# A nanobody against a bacterial plasmid stabilization protein

Target, a bacterial plasmid stabilization protein: MNNVRFLRPAELEMLDAVRYYEIQAPGLGVKFLDKIDSAVQGIANYPEACPVLRGNIRRRLIYRFPYGLLYRIDPTEIIVLATMHLHRHPDYWLDRA

Starting nanobody: QVQLVESGGGLVQPGGRLRLSCAASGFIIRLYKMQWYRQSPGTERELVAAIGPLNSGIDYGDSVKGRFTISRDNAKTTVYLEMNSLKPEDTATYYCSASLLDDKYWGRGTQVTVSS

The site is largely helical. The target's Leu12, Met14, Leu15, Val18, Val30, Leu33 and Ile36, together with Phe6 from a strand, offer a hydrophobic surface. Its charged residues include Asp16, Arg19, Glu22, Asp34 and Asp37.

The nanobody starts with all three binding loops engaged. Arg30 and Leu31 lie in CDR1, Pro53 and Leu54 in CDR2, and Leu100 and Leu101 in CDR3. Numbering is sequential along each chain and follows no antibody scheme. All structures and outcomes here are predictions, and measured binding could differ.

## 1. Pro53 to Val and Ser56 to Thr

With these CDR2 substitutions, the variant ranks better than the start. Pro53 lay against the target's Glu11, whereas in a shifted pose Val53 meets Leu15 and Leu33, more natural partners for a hydrocarbon side chain. Thr56 gives up serine's contact with the target's Phe6 and only grazes Val4. CDR1 also moves, with Leu31 trading the target's Met14 and Leu15 for Glu22 and Gly29. The hydrophobic match at 53 may help, though neither substitution is tested alone. Both are carried forward.

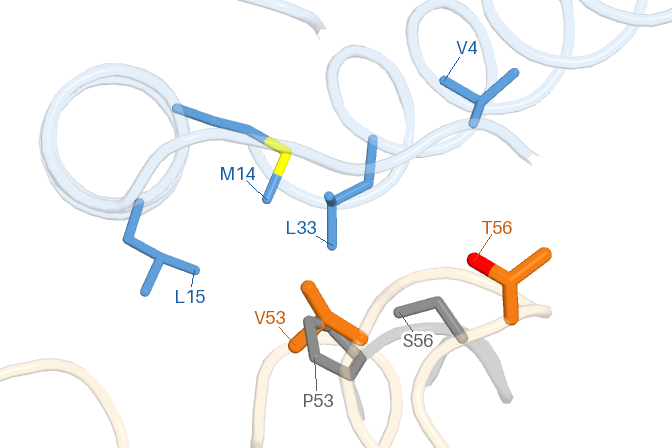
Pro53 to Val and Ser56 to Thr near target Val4, Met14, Leu15 and Leu33, with the old binder laid onto the new pose, old side chains gray, new ones orange and target residues blue. Here and below, any dashes link polar atoms that lie close in one sampled model; the text goes by what most predictions agree on, which may be fewer bonds.

## 2. Leu31 to Trp and Leu54 to His

This variant ranks far worse than the running best, and no reliable pose emerges. In CDR1, Leu31 had rested against the target's Glu22, Gly29 and Val30. In CDR2, Leu54 had fitted among Phe6, Met14, Ile36 and Asp37. Tryptophan may be too bulky for the first place, and histidine poorly suited to the mostly hydrophobic second. Both leucines stay.

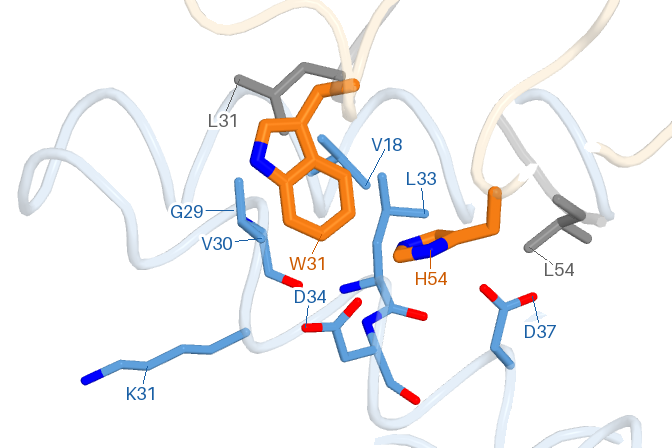
Leu31 to Trp and Leu54 to His, laid onto the earlier pose, with target residues including Val30, Leu33 and Asp37.

## 3. Val53 to Pro and Ile58 to Thr

Restoring proline alongside this second CDR2 substitution gives a much weaker predicted binder. The pose shifts, and position 53 leaves the target's Leu15 and Leu33 for a faint contact with Glu11. Thr58 brushes the target's Asn3, where isoleucine had no stable partner, and CDR1 slides back toward its starting contacts. This supports a role for Val53, although Thr58 may contribute to the loss. Neither substitution is kept.

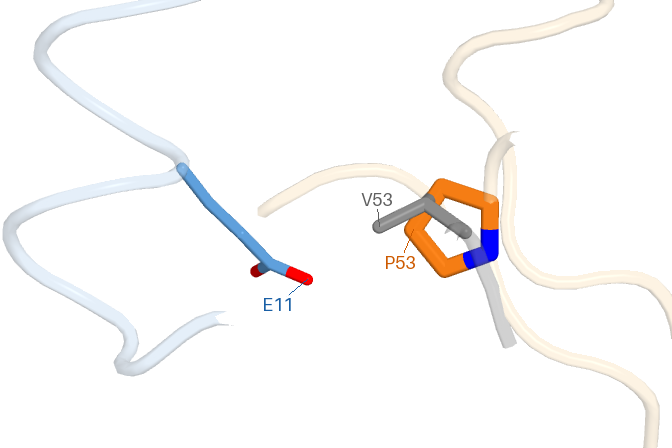
Val53 to Pro beside target Glu11, with the old binder laid onto the new pose.

## 4. Leu31 to Ile and Gly57 to His

The pair ranks better. Ile31 keeps the target's Glu22 and Val30 and exchanges Gly29 for Val18, so its branched side chain may suit this patch more closely. His57, in CDR2, only skims the target's Val4, where glycine made no lasting contact. Val53 loses the target's Leu15, but in CDR3 Leu100 and Asp103 both reach Arg19, the aspartate through a salt bridge. The credit cannot be divided, and both substitutions enter the running best.

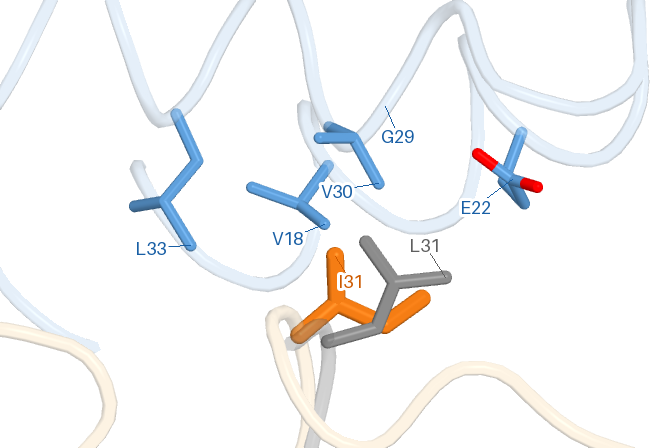
Leu31 to Ile among target Val18, Glu22, Gly29, Val30 and Leu33.

## 5. Ile28 to Val, Ile29 to Phe, Asp102 to Glu and Lys104 to Ile

These substitutions in CDR1 and CDR3 yield a variant expected to be a stronger binder. Val28 lies against the target's Glu22, whereas isoleucine touched Val30. Glu102 preserves aspartate's salt bridge to the target's Arg19 with a longer side chain, while Leu100 and Asp103 lose their contacts with that arginine. Positions 29 and 104 have no persistent target contact before or after. The contacts offer no clear explanation for the gain. All four substitutions are carried forward.

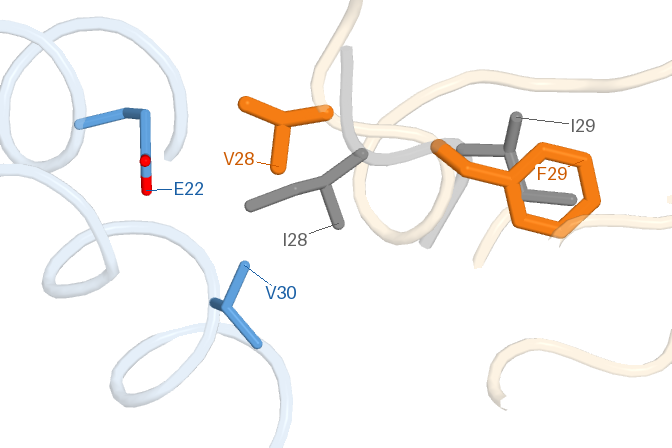
Ile28 to Val and Ile29 to Phe, with target Glu22 and Val30.

## 6. Val28 to Ile, Ile31 to Leu, His57 to Asn and Glu102 to Asp

The variant ranks worse. Ile28 has only a loose hold on the target's Glu22, while Leu31 retains isoleucine's partners and adds Leu33. Asn57 hydrogen-bonds to the backbone of the target's Phe6, where histidine was unengaged, and Asp102 still pairs with Arg19. However, the binder's Arg30 loses the target's Val30, its Leu54 loses Met14, and its Lys33 approaches the like-charged Arg8. These costs may outweigh the new contacts. The running best is unchanged.

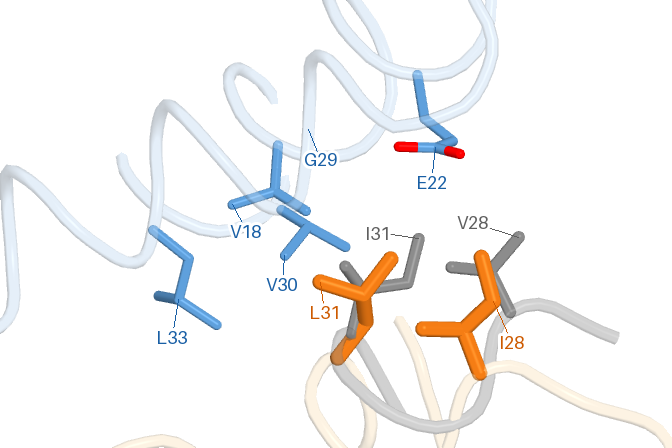
Ile31 to Leu and Val28 to Ile near target Val18, Glu22, Val30 and Leu33.

## 7. Thr56 to Tyr and Leu100 to Ser

A weaker binder is predicted. Tyr56 reaches the target's Phe6 and Val40, where threonine had no regular contact. Ser100, however, is small and polar and no longer covers the target's Leu15, and the neighboring Leu101 loses Arg19. The added aromatic contact in CDR2 probably fails to offset the hydrophobic contact lost in CDR3. Both substitutions are dropped.

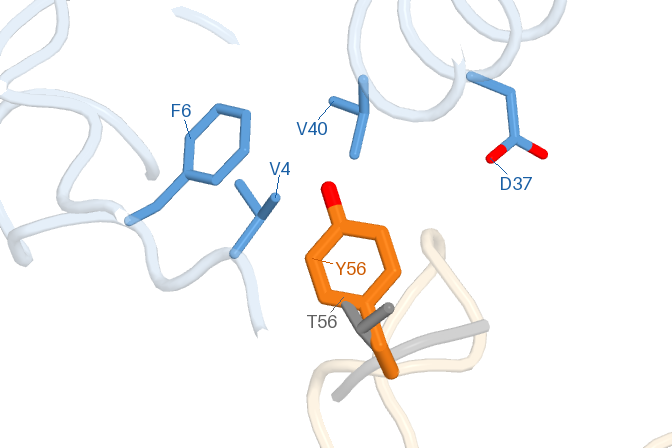
Thr56 to Tyr with target Val4, Phe6, Asp37 and Val40.

## 8. Leu54 to Phe and Leu101 to Ile

Although both substitutions are conservative, the variant ranks far worse. Phe54 keeps all of leucine's partners and adds the target's Leu33. Ile101 retains the target's Leu15 and Asp16 but loses Arg19. These modest changes do not readily explain so large a fall, though one or both positions may be sensitive to side-chain shape. The leucines remain.

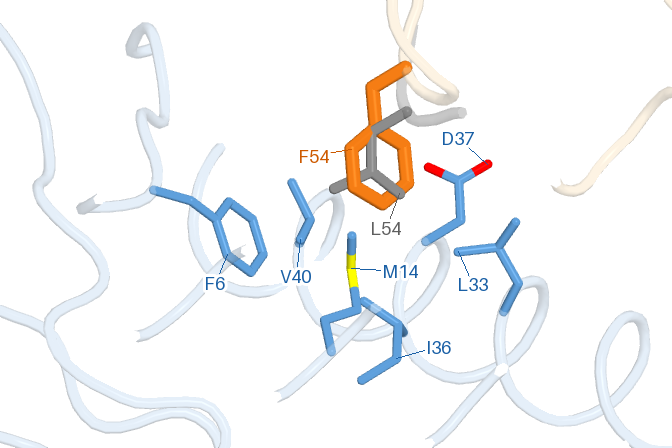
Leu54 to Phe among target Phe6, Met14, Leu33, Ile36 and Asp37.

## 9. Val53 to Trp and Leu101 to Glu

The result ranks far worse and cannot be placed on the target with confidence. Tryptophan needs much more room than Val53 occupied against the target's Leu33. Glutamate brings negative charge to where Leu101 met the target's Leu15, Asp16 and Arg19. Crowding, charge mismatch or both could be responsible, and neither substitution is retained.

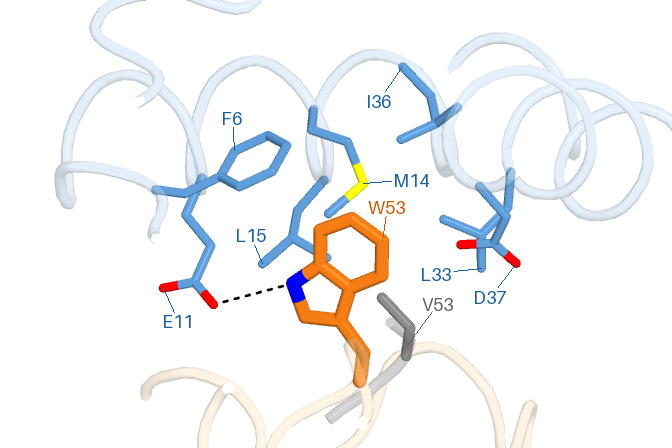
Val53 to Trp with target residues including Met14, Leu15 and Leu33.

## 10. Val28 to Met, Arg30 to Trp, Leu54 to Val and Leu100 to Glu

Predicted binding is much weaker, and the pose is uncertain. Tryptophan cannot reproduce the salt bridges from Arg30 to the target's Asp34 and Asp37. Valine shortens the side chain at 54, glutamate puts charge where Leu100 covered the target's Leu15, and methionine lengthens the residue beside Glu22. With all three loops altered, no single cause can be identified. The running best stands.

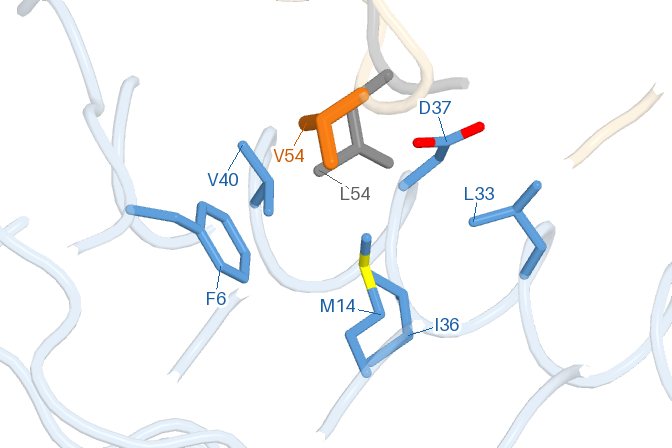
Leu54 to Val with target Phe6, Met14, Leu33, Ile36 and Asp37.

## 11. Arg30 to Gly and Leu54 to Phe

This combination ranks far worse. Arg30 had laid its aliphatic stem against the target's Val30 and Leu33 while its charged tip paired with Asp34 and Asp37. Glycine leaves only a slight touch on Leu33. Phe54 gains the target's Leu33 but loses Phe6. Removing arginine's double role is a likely cost, though Phe54 also featured in the poorly ranked variant 8. Neither substitution is adopted.

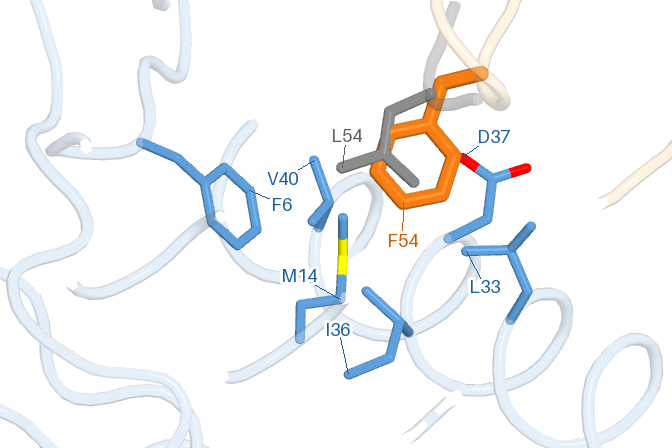
Leu54 to Phe near target Phe6, Met14, Leu33 and Ile36.

## 12. Ile31 to Trp and His57 to Asn

The variant is expected to be a much weaker binder. Trp31 keeps the target's Val18 and Glu22 but loses Val30. Asn57 forms hydrogen bonds with the target's backbone at Val4 and Phe6, which histidine did not. Meanwhile the binder's Val28 loses Glu22, Arg30 loses its bridge to Asp37, and Leu54 loses Phe6. The large ring may displace neighboring contacts, in keeping with variant 2. Ile31 and His57 stay.

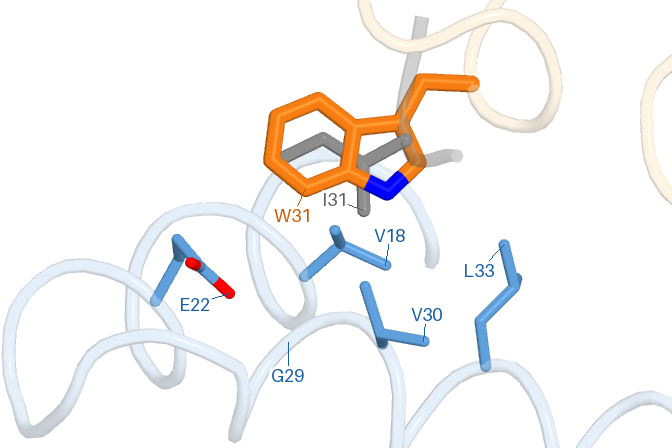
Ile31 to Trp among target Val18, Glu22, Val30 and Leu33.

## 13. His57 to Trp and Glu102 to Gln

The ranking is about the same. Trp57 spreads over the target's Phe6, Glu11 and Met14, where histidine had no settled partner. Gln102 replaces the salt bridge to the target's Arg19 with a hydrogen bond. A gain may cancel a loss, or both positions may simply be tolerant. The running best is retained.

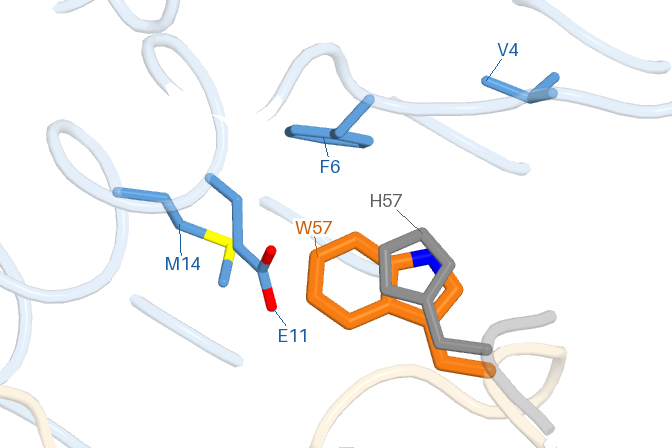
His57 to Trp with target Val4, Phe6, Glu11 and Met14.

## 14. Ile31 to Asn, Leu54 to Phe, Asn55 to Tyr and Leu101 to Phe

Together these rank far worse, leaving no dependable model of the complex. Asparagine is polar where Ile31 met the target's Val18 and Val30. Aromatic rings replace the well-engaged Leu54 and Leu101, as well as Asn55, which only brushed the target's Asp37. Lost hydrophobic contact and added bulk are both plausible causes. None of the substitutions is kept.

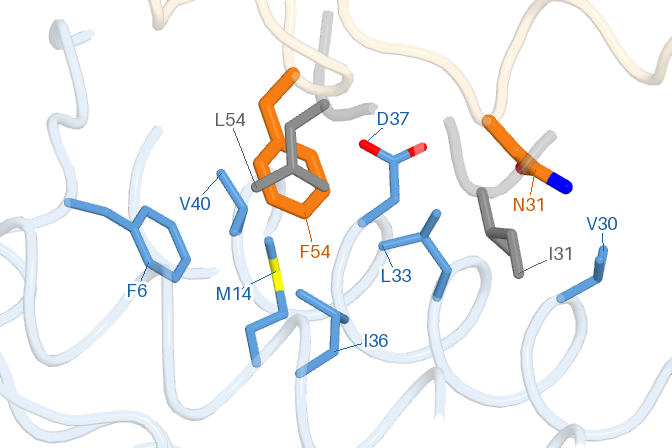
Leu54 to Phe and Ile31 to Asn, with target residues including Phe6, Met14, Val30 and Ile36.

## 15. Leu54 to Ile and Leu101 to Glu

Here the prediction is for a much weaker binder. Ile54 holds the target's Met14 and Ile36 but loses Phe6 and Asp37. Glu101 forms a salt bridge with the target's Arg19, yet gives up Leu15 and sits near the negative Asp16. In CDR1, Val28 and Ile31 also lose contacts. The new bridge apparently cannot repay the lost packing and likely repulsion, and both leucines are kept.

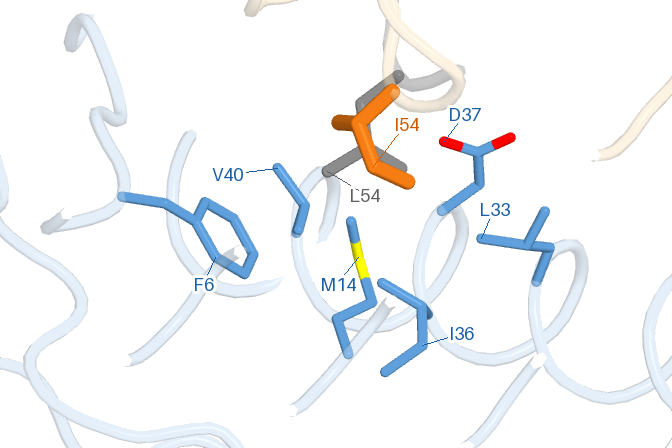
Leu54 to Ile among target Phe6, Met14, Ile36 and Asp37.

## 16. Arg30 to Tyr and Leu101 to Tyr

The double tyrosine variant ranks far worse, with no trustworthy pose. Tyr30 lacks the positive charge that paired with the target's Asp34 and Asp37. Tyr101 puts a broad ring where leucine fitted beside the target's Leu15, Asp16 and Arg19. Either could disrupt the interface, and neither is carried forward.

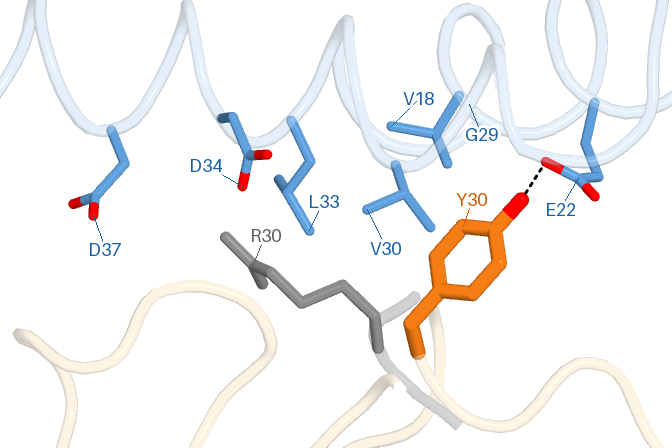
Arg30 to Tyr with target residues including Val30, Leu33, Asp34 and Asp37.

## What the target asks of a binder

The best design overall is variant 5: QVQLVESGGGLVQPGGRLRLSCAASGFVFRIYKMQWYRQSPGTERELVAAIGVLNTHIDYGDSVKGRFTISRDNAKTTVYLEMNSLKPEDTATYYCSASLLEDIYWGRGTQVTVSS

It ranks far better than the start and has a confidently predicted interface. It carries Val28, Phe29, Ile31, Val53, Thr56, His57, Glu102 and Ile104.

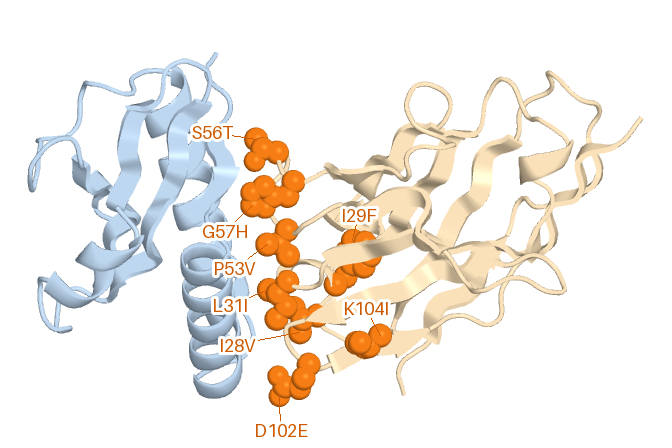
The final complex, with the target pale blue, the binder pale orange and side chains that differ from the start as orange spheres.

The predictions favor compact aliphatic side chains on the target's hydrophobic surface. The binder's Ile31 meets Val18 and Val30, its Val53 meets Leu33, and its Val28 rests against Glu22. Leucine is favored at 54, among the target's Phe6, Met14 and Ile36, and at 100 and 101, over Leu15. Every variant that replaces Leu54 or Leu101 ranks far worse, even with isoleucine, though each also carries other substitutions.

The favored charges complement the target's. Arginine at 30 bridges to the target's Asp34 and Asp37 while covering nearby hydrophobic residues, and every variant lacking it ranks far worse. Glutamate at 102 pairs with the target's Arg19, although a neutral hydrogen-bonding side chain may also serve.

The predictions argue against aromatic bulk at binder positions 30, 31, 53, 54 and 101, polar replacements for the interface leucines, and negative charge beside the target's Asp16. Extra contacts from positions 56 and 57 bring no net gain in the combinations tried, so preserving the central hydrophobic fit and the Arg30 salt bridges appears to matter more.